Client: The target is a PRC-barrel domain-containing protein from Rhodobacterales, and the binder is an antibody Fv.

Target sequence: MTTGNHNLIAANDVSGTAVYGADNSKVGSIDRVMIDKRSGKVAYAVMTFGGVLGIGGSERPVPWNTLTYDTDLGGYKTSITEDQLKTAPQSQSGWENDRDWETRTHQTYGTQPYWI

Starting design: VH: QVQLVQSGAEVKKPGSSVKVSCKASGYTFTRYAYNWVRQAPGQGLEWMGRIYAGPGNTDYNGKFKGRVTITADKSTSTAYMELSSLRSEDTAVYYCARSDASSDVIQYWGQGTLVTVSS VL: DIVMTQTPLSLPVTPGEPASISCRSSKSVVSSFGIHKLYWYLQKPGQSPQLLIYQLSNRFSGVPDRFSGSGSGTDFTLKISRVEAEDVGVYYCAQDGLTDVTFGGGTKVEIK

Co-folded model of the target and the binder:
Amino acid sequence: MTTGNHNLIAANDVSGTAVYGADNSKVGSIDRVMIDKRSGKVAYAVMTFGGVLGIGGSERPVPWNTLTYDTDLGGYKTSITEDQLKTAPQSQSGWENDRDWETRTHQTYGTQPYWI
Amino acid sequence: QVQLVQSGAEVKKPGSSVKVSCKASGYTFTRYAYNWVRQAPGQGLEWMGRIYAGPGNTDYNGKFKGRVTITADKSTSTAYMELSSLRSEDTAVYYCARSDASSDVIQYWGQGTLVTVSS
Amino acid sequence: DIVMTQTPLSLPVTPGEPASISCRSSKSVVSSFGIHKLYWYLQKPGQSPQLLIYQLSNRFSGVPDRFSGSGSGTDFTLKISRVEAEDVGVYYCAQDGLTDVTFGGGTKVEIK
């Protein structure tokens, strides 16, 4: 068995990548990433928070810079708090084209928008 | 309907290896984790490990000391568990069980594969 | 690792009456978001286990409402408000910690 530390992951393979909270318990997983077409940067992870919201919870886009890779866990740690998750604007169809929604989302998570 | 179909029963000699397969139905194989849980005759459940089918990382129960290897083949939607250096106490029914990768809740179980280790 | 201790080991019941199964963990199963990573499974005779309750008290899809989970910290209870013949089998509690999953020893529920 080989447990390598990989610096890259194919975008198609990101689904199922674990996200951990401060106590290293799993809080959710990534479904997909949203890439800013112009800069090529990853802007958001679209996640489910099954470790917090249970089975069947809706997808939640979170700013990519709330996630920090942790090689020991083999996934990402998040700075997102329960309060932030509960107060974040709900995503609706077309959210990725809604700059007002994106601005409120970044404000909730305390992150600088990717377009600045 | 979620289905996990495991390979058939096996009879093995001590010291050999066994590889059990678990074929998942569904186009979202990579969004789940596949757990392996065994049950010796008349005994309780013992978790062996899991693989997250998307990123490919694994967690193992240290009791098995590297005798277990869990893999996933995305192209066939199939998870595998290989147990090496078999002993008679490894006689058990081996279950694969799908968990939601986001919650790790084990939701669905395969039918089980009986592995008998005897001389 | 976390040890899960179930009581009783065997629970004979009369149909129509309530049943209660206890599970104790050696360490807290509560995550940083306040979620109990505590689960209940039923293994009916000759069958694979099936999920009943997840994250302490949530019934899985298709599980009758006569099943309920409760507890806190390290002490947990599964209740069956009115046992039916189809409820016979072995009940397992489980926790899913950081890197491992552990099951309790099981409680065999049978009709007396």
């Amino acid at each position: 068995m080989t447990t390598g530390n990989h610096n890259l992951i194919a975008a198609n393979d990101v689904s199922g990548t674990a996200v951990y909270g401060a106590d290293n318990s799993k809080v959710g997983s990534i479904d997909r990433v949203m890439i800013d077409k112009r800069s090529g940067k990853v802007a958001y992870a679209v996640m489910t928070f099954g470790g917090v919201l249970g089975i069947g919870g809706s997808e939640r886009p979170v700013p990519w810079n709330t996630l920090t890779y942790d090689t020991d866990l083999g996934g990402y740690k998040t700075s997102i708090t329960e309060d932030q998750l509960k107060t974040a604007p709900q995503s609706q169809s077309g959210w990725e084209n809604d700059r007002d929604w994106e601005t409120r989302t970044h404000q909730t998570y305390g992150t600088q928008p990717y377009w600045i | 309907q979620v289905q996990l179909v495991q390979s058939g029963a096996e009879v093995k000699k001590p010291g050999s290896s066994v590889k059990v397969s678990c074929k998942a139905s569904g186009y979202t194989f990579t969004r789940y984790a596949y757990n392996w849980v065994r049950q010796a005759p008349g005994q309780g459940l013992e978790w062996m490990g899991r693989i997250y089918a998307g990123p490919g990382n694994t967690d193992y129960n240290g009791k098995f000391k590297g005798r277990v290897t869990i893999t996933a083949d995305k192209s066939t939607s199939t998870a595998y568990m290989e147990l090496s250096s078999l002993r008679s106490e490894d006689t058990a029914v081996y279950y694969c069980a799908r968990s939601d990768a986001s919650s790790d809740v084990i939701q669905y179980w395969g039918q089980g594969t009986l592995v008998t280790v005897s001389s | 690792d976390i040890v899960m201790t179930q009581t009783p080991l065997s629970l004979p019941v009369t149909p129509g009456e309530p049943a209660s199964i206890s599970c104790r963990s050696s360490k807290s199963v509560v995550s940083s978001f306040g979620i109990h990573k505590l689960y209940w499974y039923l293994q009916k005779p000759g069958q694979s286990p099936q999920l009943l309750i997840y994250q302490l008290s949530n019934r899985f899809s298709g599980v009758p409402d006569r099943f309920s989970g409760s507890g806190s910290g390290t002490d947990f209870t599964l209740k069956i408000s009115r046992v039916e013949a189809e409820d016979v089998g072995v009940y397992y509690c489980a926790q899913d910690g950081l890197t491992d999953v552990t099951f309790g020893g099981g409680t065999k529920v049978e009709i007396k």

Where is the site?

Consultant: It spans strands and loops around target residues 15 to 29 and 48 to 53, plus a nearby helix containing Glu82. HC and LC denote the antibody's heavy and light chains, each numbered sequentially. All structures and outcomes here are computed predictions, not measurements.

Client: What is the expected affinity change for the HC Asn57Tyr variant?

Consultant: A predicted decrease. HC Asn57, in CDR-H2, only grazes target Gly74. Tyrosine rests against that glycine and target Tyr69, and hydrogen-bonds to the latter. These added contacts don't explain the decline. The starting design remains the running best.

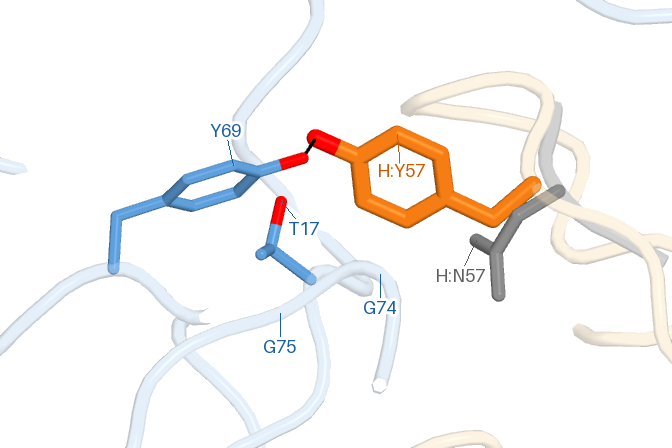
HC Asn57Tyr near target Tyr69 and Gly74, with the old side chain gray, the new one orange and target residues blue. Here and below, any dashes link polar atoms that lie close in one sampled model; the description keeps to bonds found in a majority of the models.

Client: Claim: the HC Tyr52Phe/LC Phe33Leu/LC Leu98Pro variant and the running best bind about equally. True or false?

Consultant: False; predicted binding is far worse. HC Tyr52 hydrogen-bonds to target Lys26, LC Phe33 lies against target Val27, Val52, Thr81 and Glu82, and LC Leu98 meets target Asn24 and Ser25. The variant cannot be placed reliably. The missing hydroxyl, the lost aromatic ring or proline's backbone constraint could each contribute.

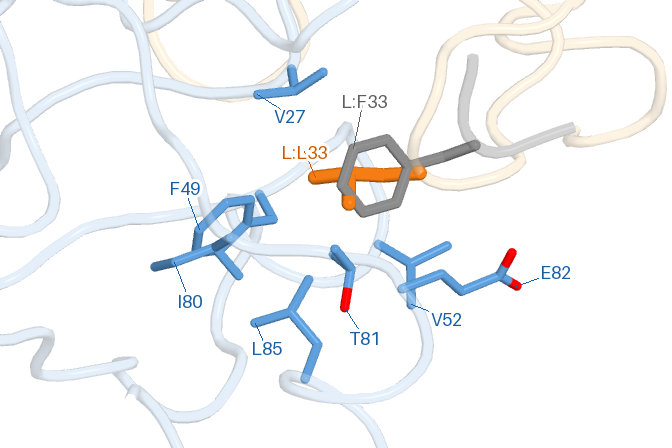
LC Phe33Leu among target Val27, Phe49, Val52 and Glu82.

Client: Assess whether HC Ser102Tyr damages binding.

Consultant: It does; modelled binding suffers badly. HC Ser102, in CDR-H3, nestles against target Gly28 and Thr48, with hydrogen bonds involving Ser29, Thr48 and Gly50. No dependable arrangement emerges with tyrosine, whose ring is probably too bulky for so close an approach.

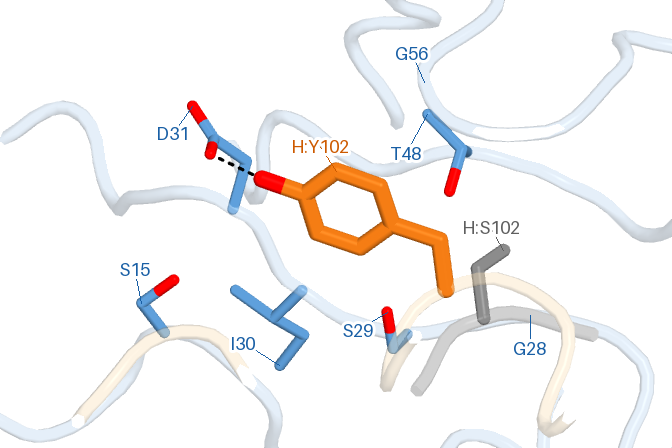
HC Ser102Tyr beside target Gly28, Ser29 and Thr48.

Client: Is it true that LC Tyr54Gly would leave binding unaffected?

Consultant: No, binding is expected to drop. This framework tyrosine leans on target Ile55, and with glycine the complex's geometry becomes uncertain. Removing the side chain plausibly costs hydrophobic contact and loosens the neighboring loop.

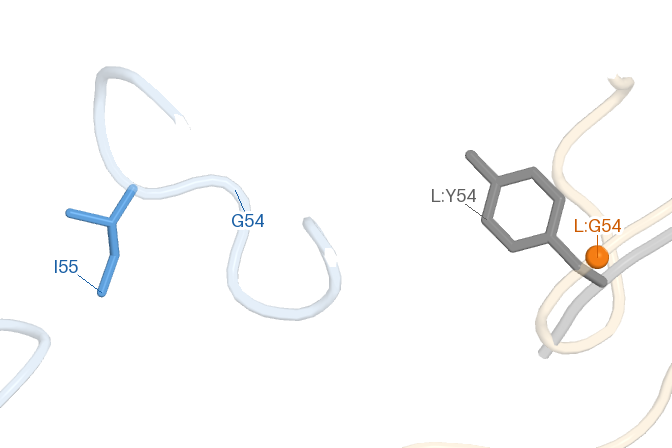
LC Tyr54Gly near target Gly54 and Ile55.

Client: How is affinity expected to change with HC Ser102Arg?

Consultant: It decreases in the prediction. Serine's snug fit at target Gly28 and Thr48 gives way to an unresolved binding mode. Arginine can donate hydrogen bonds but is much longer, so together with the tyrosine result this suggests limited room.

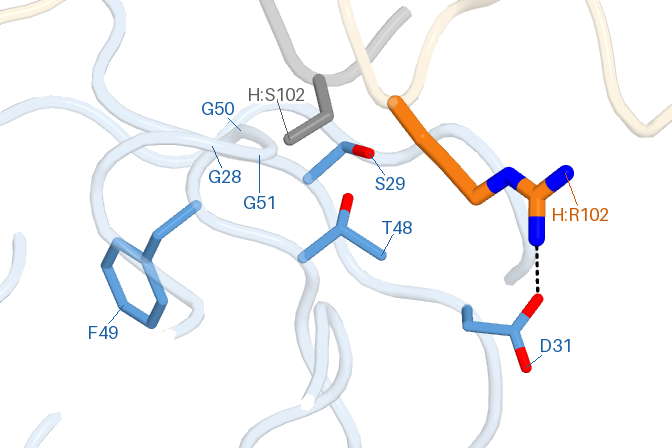
HC Ser102Arg near target Gly28, Asp31 and Thr48.

Client: True or false: the HC Ala101Val variant and the running best bind about equally?

Consultant: False; the variant is predicted to bind better and becomes the running best. Alanine's backbone hydrogen-bonds to target Lys26, whereas valine presses against target Ala18 and Ser29. Its branched side chain likely fills that surface better. Elsewhere, HC Asn57 gains a hydrogen bond to the backbone of target Gly74, though HC Ser102 loses its bond to target Ser29 and HC Arg50 approaches the similarly charged Lys26.

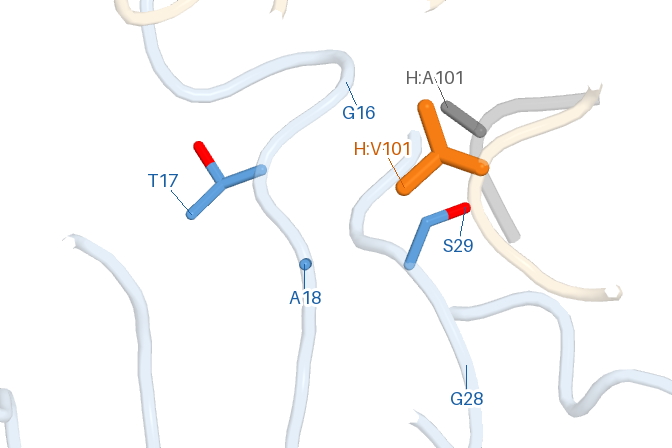
HC Ala101Val beside target Gly16, Ala18 and Ser29.

Client: Assess whether HC Asp104Asn harms binding.

Consultant: It does; predicted binding falls sharply. HC Asp104, in CDR-H3, forms a salt bridge with target Lys26. Asparagine keeps no lasting contact, and the antibody shifts, losing the salt bridge from HC Arg31 to target Asp31. Since asparagine is similar in size but neutral, the charge appears to be what matters.

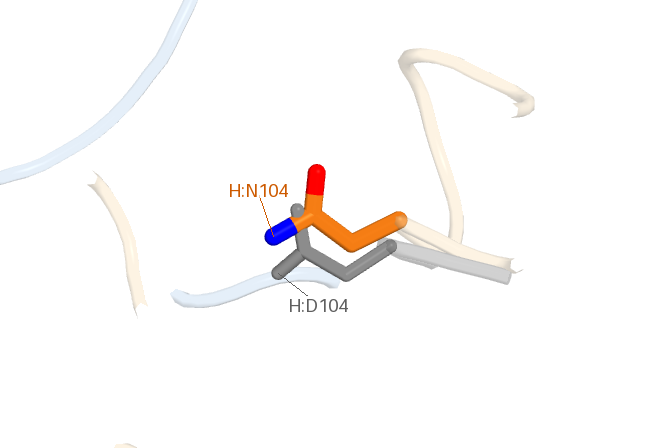
HC Asp104Asn, with the old binder overlaid on the new pose and no target residue close enough to draw.

Client: Would HC Asp104Ala leave binding unaffected?

Consultant: No, computed binding drops steeply. The salt bridge to target Lys26 disappears, alanine merely brushes target Gly51, and the antibody sits differently. Both neutral replacements move the binder, suggesting that the aspartate anchors its orientation.

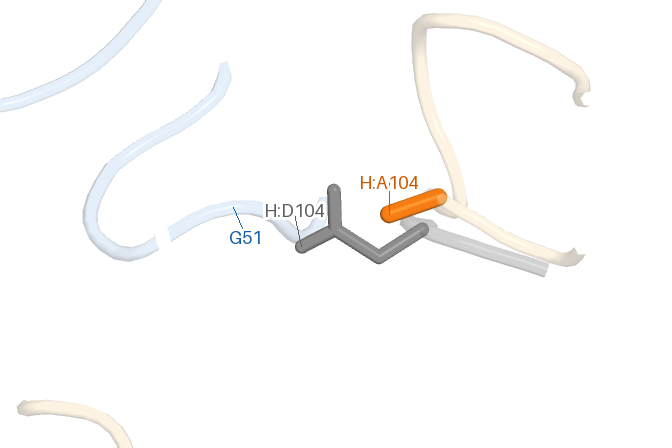
HC Asp104Ala near target Gly51, with the old binder overlaid on the new pose.

Client: What affinity change is expected for HC Thr58Ile/HC Val101Leu/HC Ser102Asp?

Consultant: A large predicted decrease. HC position 58 has no persistent target contact either way. Leucine touches target Gly16 in place of valine's Ala18 and Ser29. Aspartate hydrogen-bonds to target Thr48 and Gly50 but lacks serine's contact with Gly28. Burying a charge or misfitting the leucine could be costly, but their effects cannot be separated.

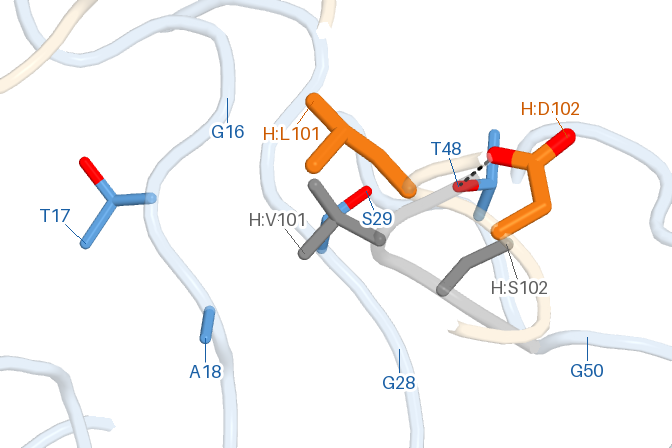
HC Val101Leu/HC Ser102Asp near target Gly16, Ala18, Thr48 and Gly50.

Client: Claim: the LC Gly97Lys variant binds about as well as the running best. True or false?

Consultant: False; modelled binding is better, and the substitution is carried forward. Glycine, in CDR-L3, scarcely reaches target Ser25 and Lys26. Lysine lies along Ser25, makes a backbone-to-backbone hydrogen bond with Lys26 and forms a salt bridge with target Asp23. This closer engagement seems to outweigh the loss of LC Ser32's backbone bond to Asp23.

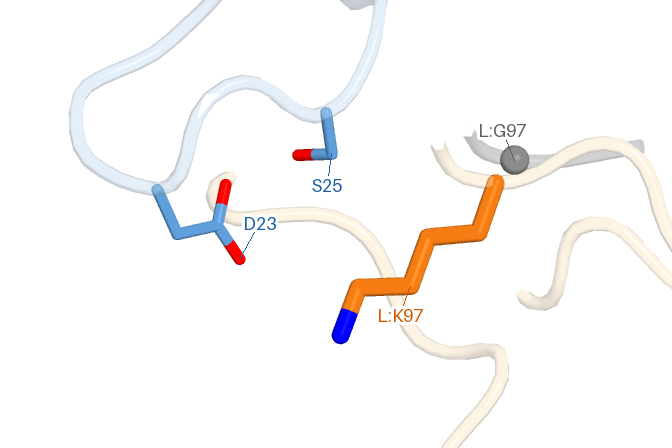
LC Gly97Lys beside target Asp23 and Ser25.

Client: Assess whether the reversion HC Val101Ala damages binding.

Consultant: It does, severely, according to the prediction. Valine now covers target Gly16, Ala18 and Ser29. Alanine recovers its backbone bond to target Lys26 but gives up that patch, and CDR-H2 loses packing against target Thr17 and Gly74. This supports the idea that valine's bulk helps seat the heavy chain.

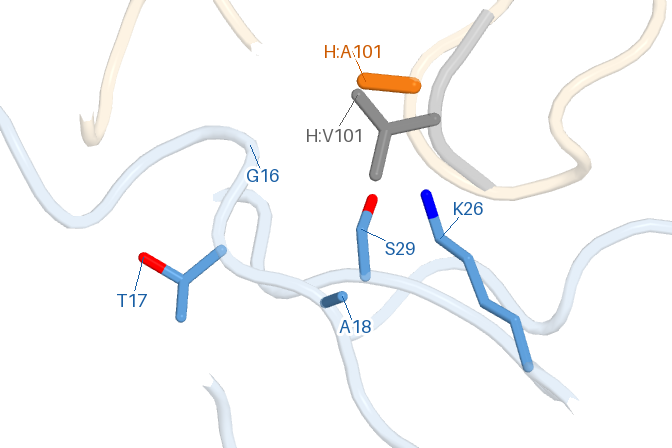
HC Val101Ala near target Gly16, Ala18, Lys26 and Ser29.

Client: Is it true that LC Ser32Pro would make no difference to binding?

Consultant: No, predicted binding drops. The serine's backbone, in CDR-L1, hydrogen-bonds to target Ser25. Proline touches target Asp23 and Val27 without that bond, and LC Phe33 loses contact with target Ile80. Proline's lack of a backbone amide hydrogen may be responsible.

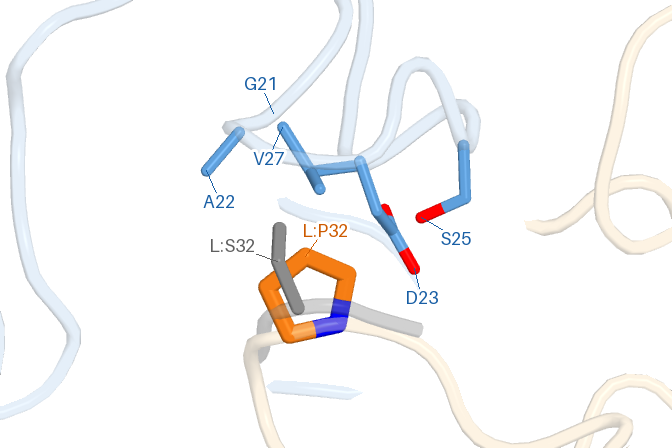
LC Ser32Pro beside target Asp23, Ser25 and Val27.

Client: What is the expected affinity change for LC Ser31Asn/LC Ser32Tyr/LC Leu98Tyr?

Consultant: A predicted increase, making this the running best. LC Asn31 hydrogen-bonds to the backbone of target Lys26, which serine hardly reaches. LC Tyr32 retains the backbone bond to target Ser25 while spreading over Gly21, Ala22 and Asp23. LC Tyr98 meets target Asn24 and Ser25, as leucine does. Broader coverage of this loop may explain the gain, although no single substitution can be credited. It comes despite LC Lys97 losing its salt bridge and LC Lys37 its bond to target Lys26.

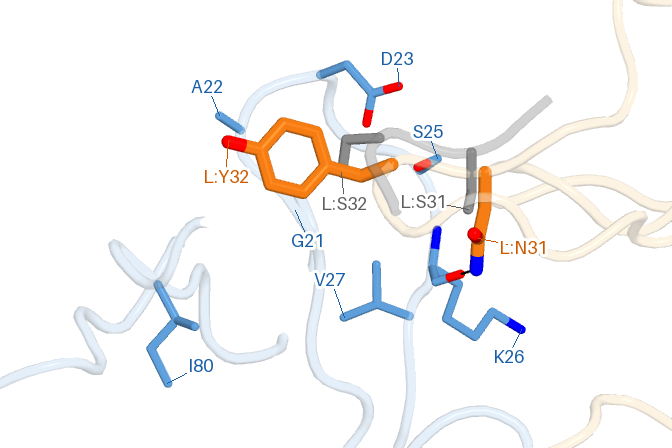
LC Ser31Asn/LC Ser32Tyr along target Gly21, Ala22, Asp23, Ser25 and Lys26.

Client: Claim: the HC Tyr52Thr/HC Gly54Asn/LC Gln55Ile variant and the running best bind about equally. True or false?

Consultant: True, about equally in the prediction, so the running best stays. Threonine gives up tyrosine's contact with target Ala18 and hydrogen bond to Lys26, only skimming Gly16. Isoleucine loses glutamine's bond to the backbone of target Gly50. Asparagine, replacing a glycine with little contact, bonds to the backbones of target Asn12 and Ser15. Gains and losses may cancel.

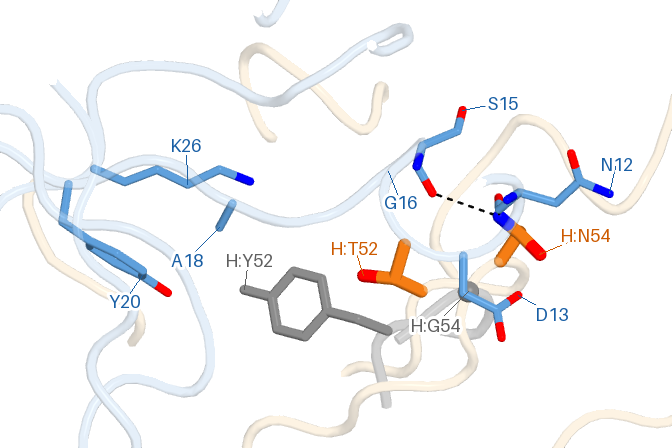
HC Tyr52Thr/HC Gly54Asn near target Asn12, Ser15, Ala18 and Lys26.

Client: Assess whether HC Gly54Asn/LC Gln55Ile/LC Asp100Pro damages binding.

Consultant: It doesn't; computed binding is stable. Asparagine again reaches the backbones of target Asn12 and Ser15, while isoleucine trades the bond to target Gly50 for hydrophobic contact with Val52. LC position 100 makes no consistent contact before or after. The antibody shifts without a clear benefit, and these substitutions are not kept.

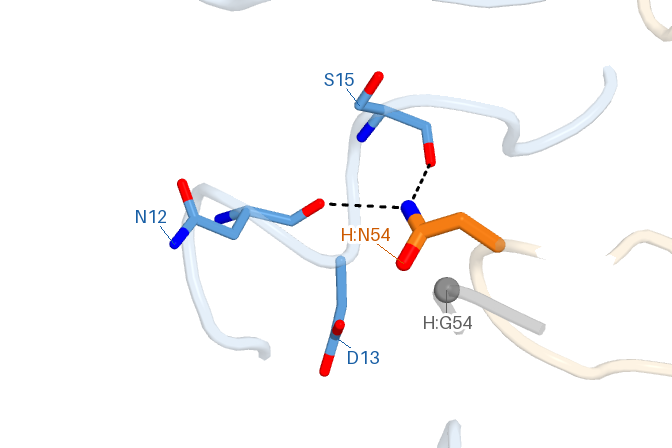
HC Gly54Asn beside target Asn12, Asp13 and Ser15.

Client: Is it true that LC Leu56Ala would leave binding unaffected?

Consultant: Yes, predicted binding is essentially unchanged. Neither residue at this CDR-L2 position holds a contact with the target, which probably explains the tolerance. The running best keeps its leucine.

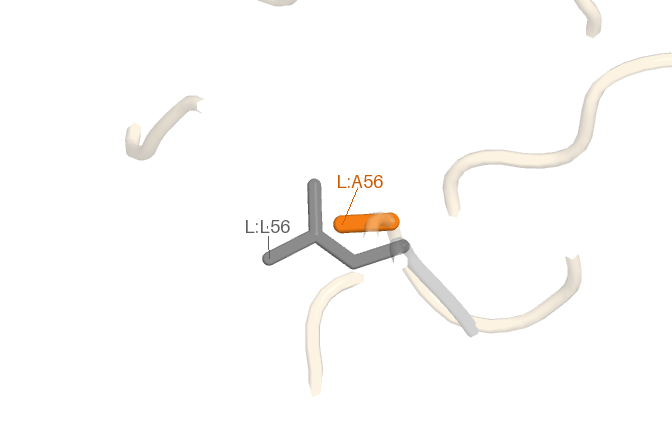
LC Leu56Ala, with no target residue near enough to draw.

Client: Which design is best overall?

Consultant: The one carrying HC Ala101Val/LC Ser31Asn/LC Ser32Tyr/LC Gly97Lys/LC Leu98Tyr. It is predicted to bind far better than the start, with a confidently modelled interface.

Final design: VH: QVQLVQSGAEVKKPGSSVKVSCKASGYTFTRYAYNWVRQAPGQGLEWMGRIYAGPGNTDYNGKFKGRVTITADKSTSTAYMELSSLRSEDTAVYYCARSDVSSDVIQYWGQGTLVTVSS VL: DIVMTQTPLSLPVTPGEPASISCRSSKSVVNYFGIHKLYWYLQKPGQSPQLLIYQLSNRFSGVPDRFSGSGSGTDFTLKISRVEAEDVGVYYCAQDKYTDVTFGGGTKVEIK

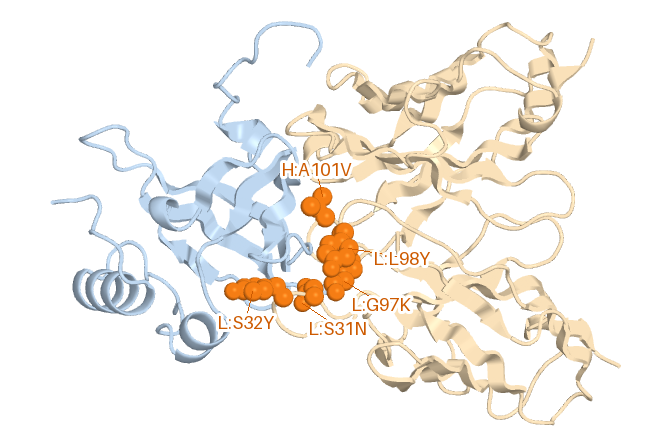
The whole final complex, with the target pale blue, the binder pale orange and side chains that differ from the start as orange spheres.

Client: What does this target want from a binder?

Consultant: The predictions favor an interface built around target Lys26. HC Asp104 and LC Asp96 pair with its charge, while LC Asn31 and LC Lys97 hydrogen-bond to its backbone. In CDR-H3, they favor a negative charge at 104, a compact branched valine at 101 against target Gly16, Ala18 and Ser29, and a small, neutral serine at 102 beside target Gly28 and Thr48.

On the light chain, they favor covering target Gly21 through Ser25 with LC Lys97, Tyr32 and Tyr98, though the evidence for those tyrosines and LC Asn31 is collective. Aromatic residues also appear worth keeping at LC 33, facing target Val27, Phe49, Ile80 and Leu85, and at LC 54, facing target Val52.

The predictions argue against neutralizing HC Asp104, shrinking HC Val101, putting bulky residues at HC 102 or tyrosine at HC 57, placing proline at LC 32, and reducing LC Tyr54 to glycine.